# Mutating a nanobody against PAB1135

Our target was the RNA-binding protein PAB1135 from Pyrococcus abyssi.

Target sequence: MAGKLQAHNIRIRTFIHATEDPEKVLEALETLFPEEISPKDVEFEVIETEGYFGNPILVVDAEIKHSRNIRKFLENLRGLLSKEDRKYLWEHAEEKVDETGTFYIRFDKQKAYLGEVKVSEGEDVIHVRIKVKAFPMKKEAVVKAVREWLEGED

Starting nanobody, numbered sequentially along the chain: QVQLQESGGGLVQPGGSLRLSCAASGFTSPSAYLSWVRQAPGEGREWVSSIKWRKGRTYYADSVKGRFTIARDNVKNTLYLLMDSLKSDDTAVYYCARMVFLGYIPSWGQGTQVTVSS

A model of the two together, with the target as the first chain:
């Protein structure tokens, strides 16, 4: 086992609040992406909506579906994770995998803008959702695959 | 505020060459992409090429790969598209666009017409 994680898709979401510079928030997203992924291979959407107090909020969604780019994304992401964050995600993997086999990671948005990848449980985050492929497709197998991926070498 | 102004379009015969320029100003983020996007009459916009401004990595659509070259001049803040081996299918209005994240384009120029005709 090379500690590789396979997935059906990866979805990356964040929010741009009315007080934020949209370009800086979008630069934060780029911190998670390897340069090897071409602009044409990311499905990208920005939706204007209304926040809690009626303030405008932009919802930013990016999706990666092609297996080659999923692999590039996951290998790059693992290399960006600190040993501390790998340990944290390993310990909490059961909590971060849902019954559909989706593995959830949240990253600090402000640190991502500065070029640092840091797992965060705060409110102002970038959400990464990985629809894991595992056999059988049960939560336990997904958690095992995630843990093996986190233990893998870059 | 980002300002983008294209120039260098014109009429050219098939097989010919053209160089488009885009004067860019008002950048607040040096990690942005600058891109060329084109729109043929009656069609949607088609992404052509991008360059990551600071690092210089380039990306091309399959339809232009090997024929077009995107380049930058950081001193003049100018983006170029060098187009060789032009075909009638390349006839379009070409836009310079600022692209912050792969696929999101918050700023566009006014466009420059390229016509490839015998």
């Amino acid at each position: 086992m090379a500690g590789k994680l396979q997935a059906h898709n990866i979805r990356i979401r964040t929010f741009i609040h009315a007080t934020e510079d949209p370009e800086k928030v979008l630069e934060a997203l780029e911190t998670l992406f390897p340069e090897e992924i071409s602009p044409k291979d990311v499905e990208f959407e920005v939706i204007e909506t209304e926040g809690y107090f009626g303030n405008p909020i932009l919802v930013v969604d990016a999706e990666i579906k092609h297996s080659r780019n999923i692999r590039k994304f996951l290998e790059n992401l693992r290399g960006l994770l600190s040993k501390e964050d790998r340990k944290y995600l390993w310990e909490h993997a059961e909590e971060k995998v849902d019954e559909t086999g989706t593995f959830y990671i949240r990253f600090d948005k402000q640190k991502a803008y500065l070029g640092e990848v840091k797992v965060s449980e705060g409110e102002d985050v970038i959400h990464v959702r990985i629809k894991v492929k595992a056999f059988p497709m049960k939560k336990e197998a997904v958690v095992k695959a995630v843990r093996e991926w986190l233990e893998g070498e870059d | 505020q980002v300002q983008l102004q294209e120039s260098g379009g014109g009429l050219v015969q098939p097989g010919g060459s053209l160089r488009l320029s885009c004067a860019a100003s008002g950048f607040t983020s040096p990690s942005a992409y600058l891109s060329w996007v084109r729109q043929a009459p009656g069609e949607g916009r088609e992404w052509v090429s991008s360059i990551k401004w600071r690092k210089g990595r380039t990306y091309y659509a399959d339809s232009v790969k090997g024929r077009f070259t995107i380049a930058r001049d950081n001193v003049k803040n100018t983006l170029y598209l060098l187009m060789d081996s032009l075909k009638s299918d390349d006839t379009a209005v070409y836009y310079c666009a600022r692209m912050v994240f792969l696929g999101y384009i918050p700023s566009w120029g006014q466009g420059t017409q390229v016509t490839v005709s015998s």

Every structure and binding effect here was computed rather than measured.

1. We began in the binder's CDR3 loop with M99→V/F101→I/G103→Q. The starting design had no reliable placement on the target, so its residues had no assignable contacts. Benchmarked against it, this variant ranked about equally for predicted binding. Two smaller hydrophobic side chains and an added amide did not settle the placement, and we kept the original.

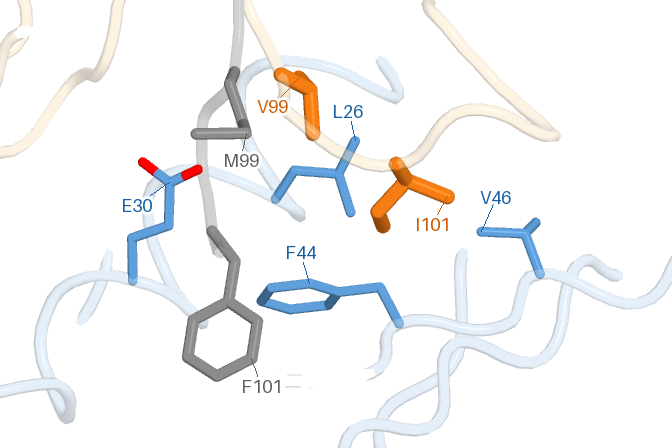
F101→I/M99→V near target L26, E30, F44 and V46, with the old binder overlaid on the new pose, old side chains in gray, new ones in orange and target residues in blue. Each close-up shows one of several predicted models, with close polar atoms joined by dashes; a bond that most other predictions lack is treated as absent in the text.

2. Next came V100→Y/Y104→K, at two CDR3 positions with no known partners. In our computational screen, the pair was predicted to weaken binding. Added bulk at 100 or the lost ring at 104 might have been responsible, but there was no dependable structure to consult.

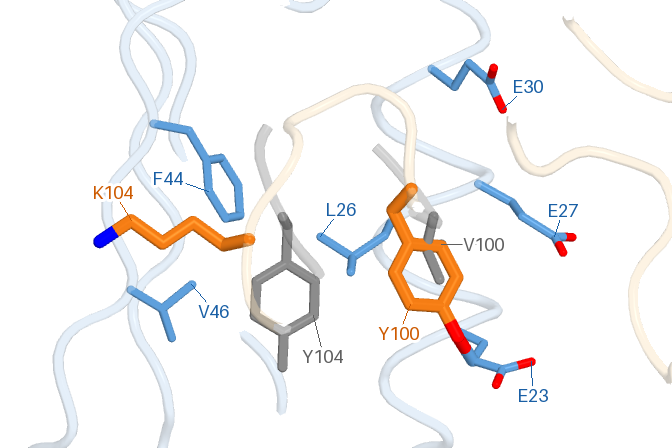
V100→Y/Y104→K near target L26, E30, F44 and V46.

3. V100→A/L102→A trimmed two branched CDR3 side chains to methyl groups. As far as binding the target went, the change was predicted to be roughly neutral. The pose stayed uncertain, and the starting design apparently gained little from the larger side chains.

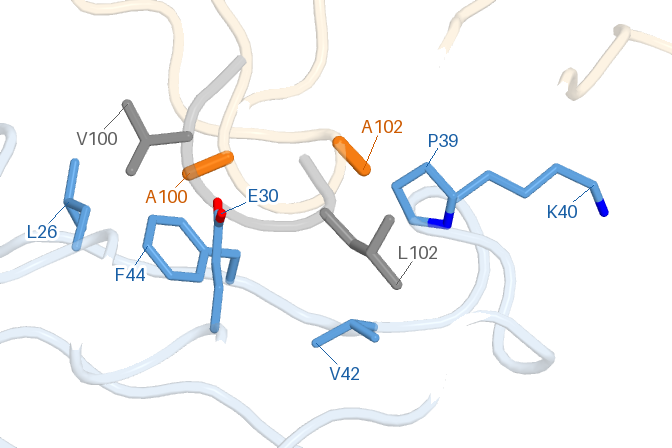
V100→A/L102→A near target L26, P39, K40 and F44, with the old binder overlaid on the new pose.

4. K52→R/R57→Y/V100→A/L102→A combined those alanines with two CDR2 mutations, again on the starting design. The substitutions were about neutral with respect to predicted affinity. Exchanging one basic residue for another and replacing a second with an aromatic ring still defined no interface.

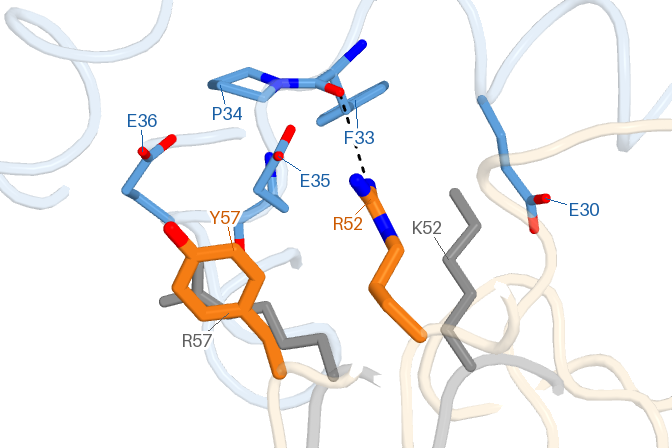
K52→R/R57→Y near target E30, F33, E35 and E36.

5. V100→A/L102→P paired alanine with proline in CDR3. In this model, it appeared to leave the binder slightly worse at binding the target. Only the proline distinguished it from variant 3, suggesting a small cost to constraining the backbone at 102, though no trustworthy pose supported that reading.

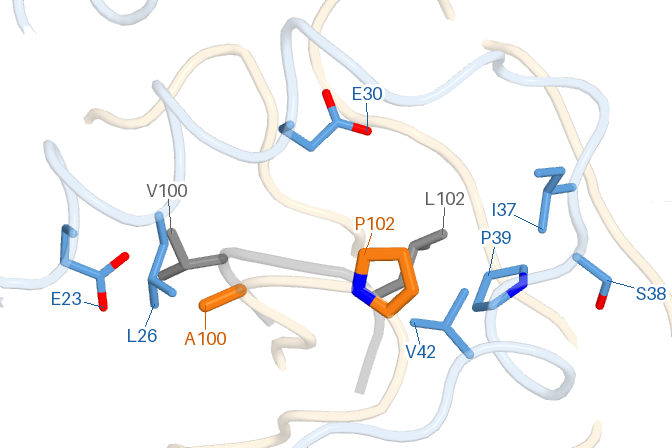
V100→A/L102→P near target L26, E30, P39 and V42.

6. S31→N/F101→H placed an amide in CDR1 and a more polar ring in CDR3. For this variant, binding was expected to be weaker than the starting design's. Reduced hydrophobicity at 101 was a possible cause, but the mutations came together and their contacts were unresolved.

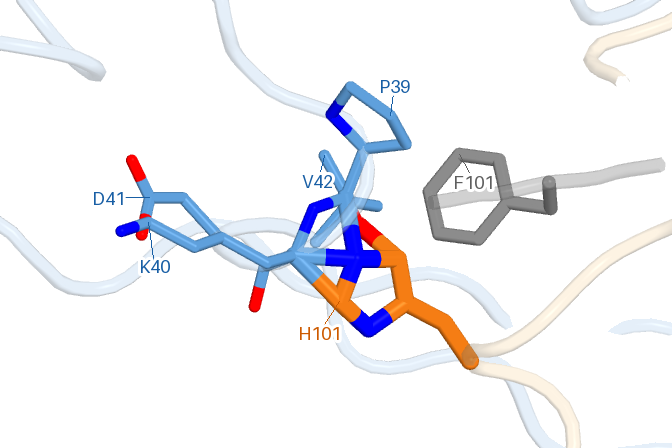
F101→H near target P39, K40, D41 and V42, with the old binder overlaid on the new pose.

7. S31→T/R57→Y/L102→P/G103→S altered all three binding loops. Benchmarked against the starting design, it probably ranked lower for predicted binding. Adding proline and removing its neighboring glycine may have restricted CDR3, although the binder's position remained too uncertain to tell.

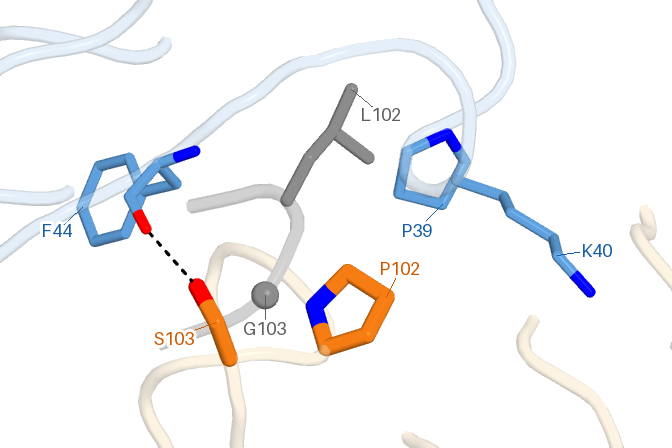
L102→P/G103→S near target P39, K40 and F44, with the old binder overlaid on the new pose.

8. R98→Y/L102→E removed a positive charge from CDR3 and added a negative one. Our screen predicted that this would weaken binding. No credible complex emerged, but a more negative loop might have been poorly suited to the target's glutamate-rich stretches.

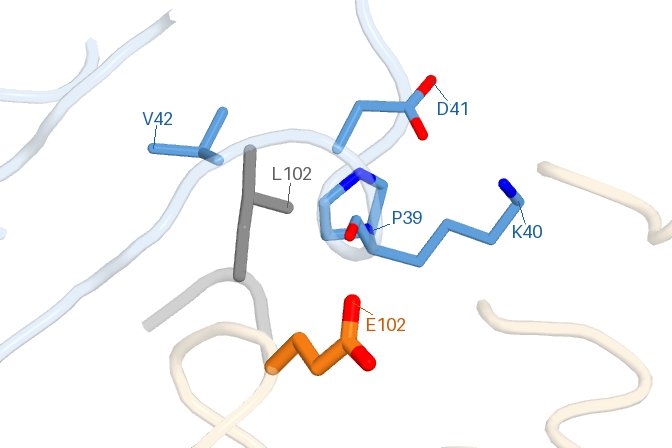
L102→E near target P39, K40, D41 and V42, with the old binder overlaid on the new pose.

9. R98→S/V100→N/F101→M/G103→M gave CDR3 two small polar residues and two flexible methionines. For binding the target, the computed effect was about neutral. With neither design reliably docked, the tie said little about what these positions could contribute to a formed interface.

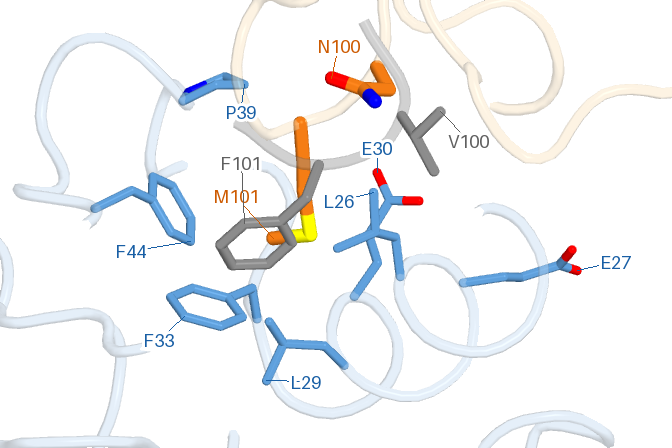
V100→N/F101→M near target L26, E30, F33 and F44.

10. Y59→I/V100→L/F101→N removed an aromatic ring from each of CDR2 and CDR3 and enlarged residue 100. The substitutions reduced predicted affinity for the target. Losing the rings may have cost packing surface, though no contacts could be assigned. The starting sequence remained the best design so far.

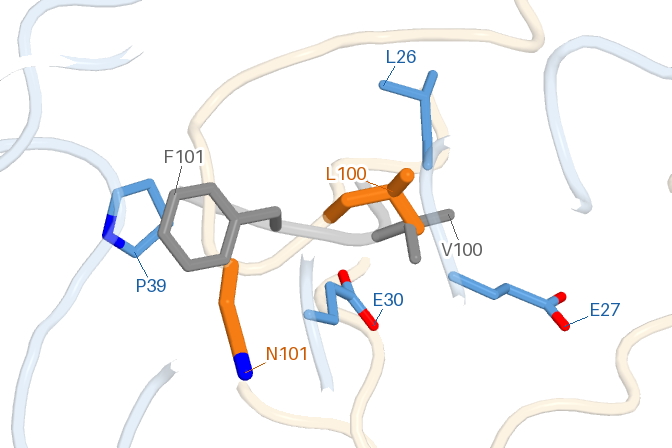
V100→L/F101→N near target L26, E27, E30 and P39, with the old binder overlaid on the new pose.

11. S31→N/R57→Y/G103→N changed one residue in each loop, none with an established partner. In this model, it appeared to leave the binder better at binding the target, and we carried all three mutations forward. Now there was an interface to read: binder N31 rested against target E30, binder Y57 lay against target E35, and binder N103 touched target F44 and hydrogen-bonded to its backbone. An amide is well suited to pairing with exposed backbone on a strand. N103 was also the only mutation not tried before, making it a plausible contributor, but it was never tested alone.

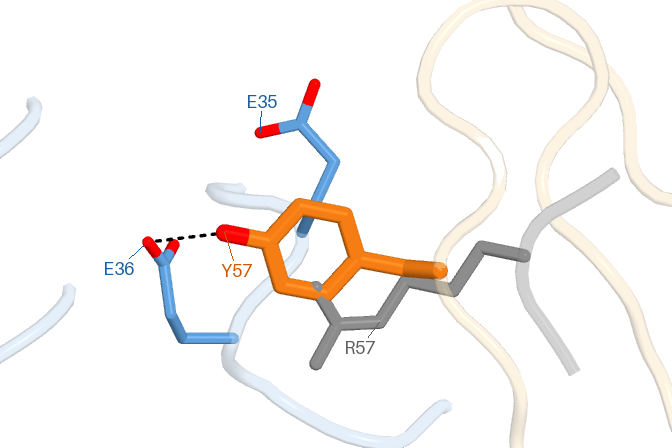
R57→Y beside target E35 and E36.

12. On that design came N31→T/L102→P/P106→L. Binder N31 had contacted target E30, while in CDR3, L102 had met target P39 and K40, and P106 target E23. For this variant, we'd expect weaker binding than for the best design so far. The pose shifted: T31 hydrogen-bonded to target E27, L106 reached target P22 as well as E23, and P102 kept only P39. Binder S29 and A32 gained hydrogen bonds to target E23, but binder F101 lost target F33 and binder Y104 lost target L26. The new polar contacts apparently did not repay the lost hydrophobic packing, and variant 11 stayed.

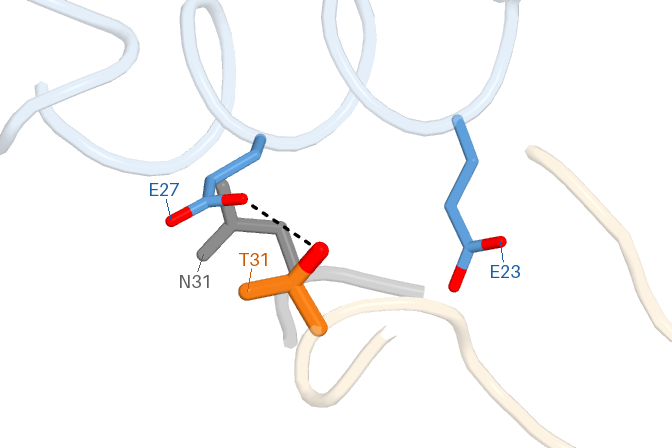
N31→T near target E23 and E27, with the old binder overlaid on the new pose.

13. P30→D/K52→R/L102→A/P106→L again spanned all three loops. Binder P30 had no lasting contact, K52 had touched target E35, L102 target P39 and K40, and P106 target E23. Benchmarked against the best design so far, this variant ranked far higher for predicted binding, and all four mutations were kept. R52 hydrogen-bonded to the backbone of target E30 and F33, where a helix gives way to a loop; arginine's several donors plausibly suited the carbonyls there. L106 added hydrophobic contact with target L26, A102 retained both partners, and D30 made no persistent contact. R52 and L106 offered the clearest explanations, yet each had appeared earlier without a gain, so the surrounding sequence probably mattered.

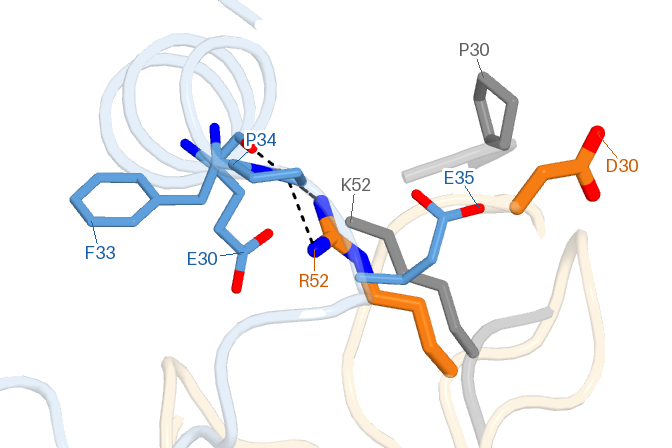
K52→R/P30→D, shown with target E30, F33, P34 and E35.

14. A32→G/K55→E changed a CDR1 alanine that only grazed target E30 and a CDR2 lysine that formed a salt bridge with target E35. In our screen, it was predicted to leave binding essentially unchanged, and was not kept. E55 now faced the like charge of E35. Elsewhere, binder S29 gained a hydrogen bond to target E27 and binder F101 reached target L29, while binder L106 lost target E23. Either the gains offset the repulsion, or the salt bridge was worth little, as is common for charges exposed to water.

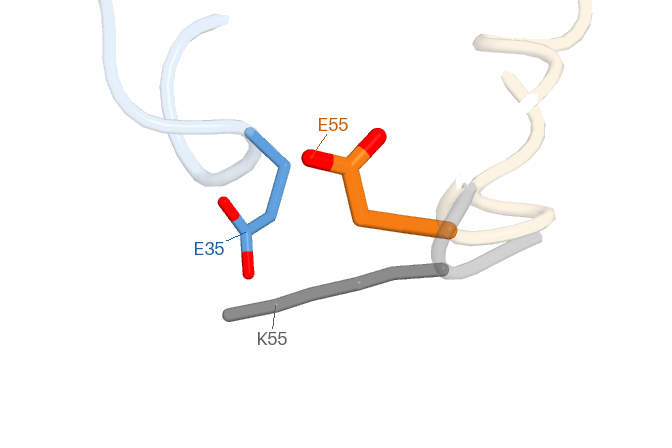
K55→E beside target E35.

15. Next was K55→Y/Y59→V/F101→L. Binder K55 had paired with target E35, while Y59 had hydrogen-bonded to that residue's backbone and lain against target E35, S38 and P39. Binder F101 had nestled among target F33, P39, V42 and F44. As far as predicted binding went, the combination was strongly detrimental, and the binder could no longer be placed reliably. Valine cannot supply tyrosine's hydroxyl, and leucine offers less surface than phenylalanine. Since variant 14 had tolerated losing K55, the two lost rings were the likelier causes.

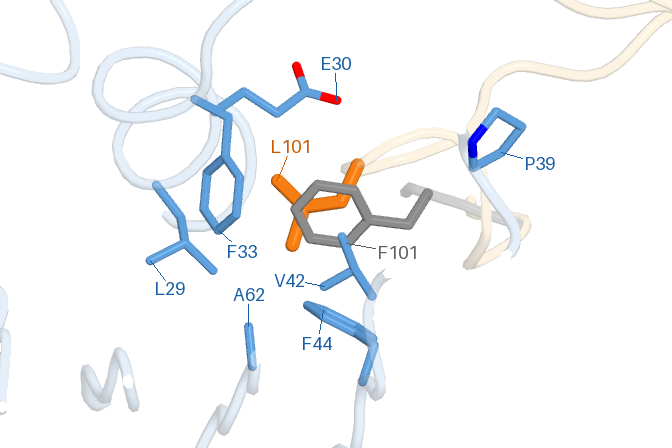
F101→L among target L29, F33, P39, V42 and F44.

16. S29→A/F101→I/Y104→S changed the CDR1 serine touching target E27, the phenylalanine in that hydrophobic cluster, and the CDR3 tyrosine lying on target strand residues F44 and V46. The substitutions greatly reduced modelled affinity, and again no dependable pose remained. Removing both rings probably stripped away much of the packing around target F44, although no single mutation could be blamed.

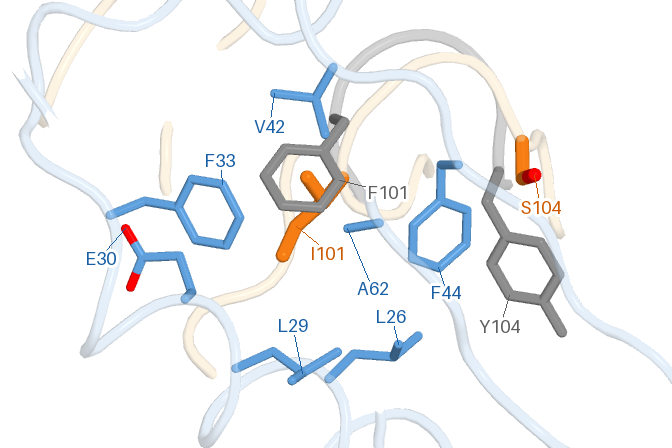
F101→I/Y104→S near target L26, F33, V42 and F44.

17. Then came A32→R/R98→H/Y104→L. Binder A32 had brushed target E30, R98 had formed salt bridges with target E23 and E27, and Y104 had covered target F44 and V46. In this model, the mutations appeared to leave the binder worse at binding the target. R32 made salt bridges with E27 and E30 and a hydrogen bond to the E23 backbone, but H98 held no stable contact and L104 kept only F44. Binder A102 also lost target K40, while CDR2 gained contacts with target E35 and E36. These additions seemingly could not replace what R98 and Y104 had supplied.

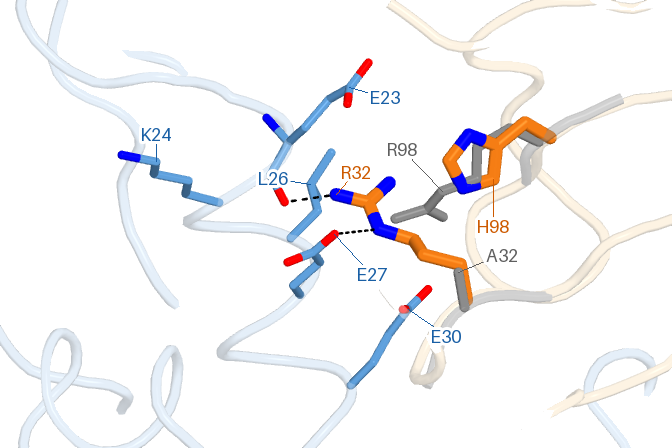
A32→R/R98→H near target E23, E27 and E30.

18. V100→A/A102→S changed CDR3 residues that had touched target L26, E30 and F44, and target P39 and K40, respectively. For this variant, expected binding was on par with the best design so far, so variant 13 stayed. A100 kept L26 and F44 but lost E30, while S102 gave up K40 and hydrogen-bonded to the P39 backbone. Contacts also appeared elsewhere, including binder framework residue W47 against target P39. Alanine seemed sufficient for the hydrophobic partners of position 100, and the other changes may have balanced out.

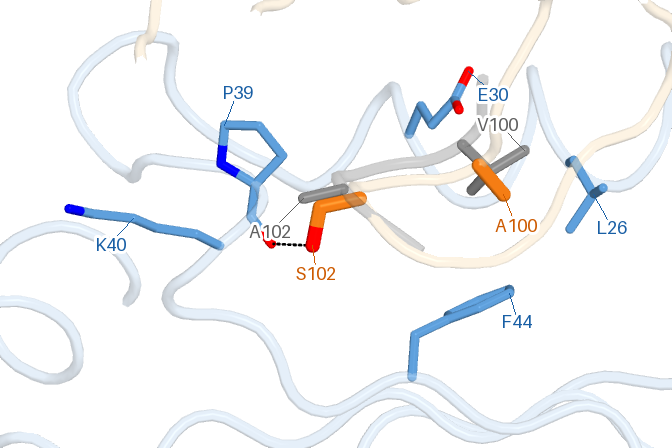
V100→A/A102→S near target L26, E30, P39, K40 and F44.

19. W53→G/V100→A removed a CDR2 tryptophan with no consistent target contact and shortened the valine touching target L26, E30 and F44. Benchmarked against the best design so far, it ranked slightly higher for predicted binding, and both mutations were kept. A100 again touched L26 and F44, while G53 had no regular partner. The contacts did not explain the small gain, though glycine might have let CDR2 settle more easily.

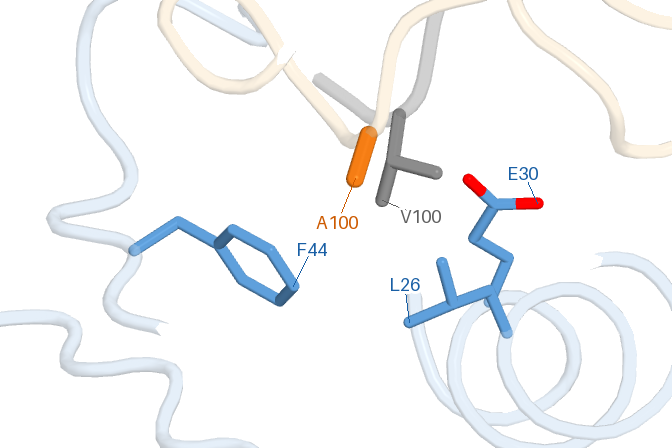
V100→A beside target L26, E30 and F44.

Variant 19 was the best design overall, ranking far above the start for predicted binding, with moderate confidence in its modelled interface. It carried P30→D/S31→N/K52→R/W53→G/R57→Y/V100→A/L102→A/G103→N/P106→L.

Final sequence: QVQLQESGGGLVQPGGSLRLSCAASGFTSDNAYLSWVRQAPGEGREWVSSIRGRKGYTYYADSVKGRFTIARDNVKNTLYLLMDSLKSDDTAVYYCARMAFANYILSWGQGTQVTVSS

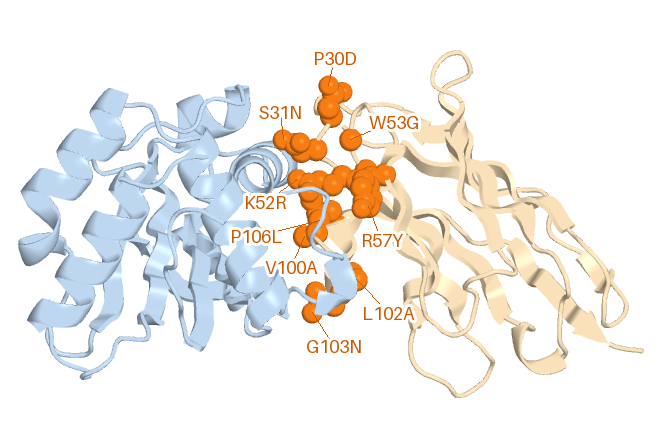
The whole final complex, with the target in pale blue, the binder in pale orange and side chains that differ from the start as orange spheres.

So what did this target want from a binder? The predictions favored aromatic CDR3 residues on its hydrophobic patch: binder F101 among target F33, P39, V42 and F44, and binder Y104 over target F44 and V46. Around them, alanine sufficed at binder positions 100 and 102, and leucine at 106 reached target L26.

They also favored side chains able to hydrogen-bond to the target's backbone: arginine at binder position 52, tyrosine at 59 and asparagine at 103. Binder Y57 lay against target E35, and R98 supplied positive charge to the acidic helix, pairing with target E23 and E30 in the final model. Charge at binder position 55 seemed less important.

The predictions argued against proline at binder position 102, against making CDR3 more negative, and above all against giving up the rings at 59, 101 and 104. These preferences were inferred from combined mutations, but they suggested that extra polar contacts were a poor trade for aromatic packing on this target.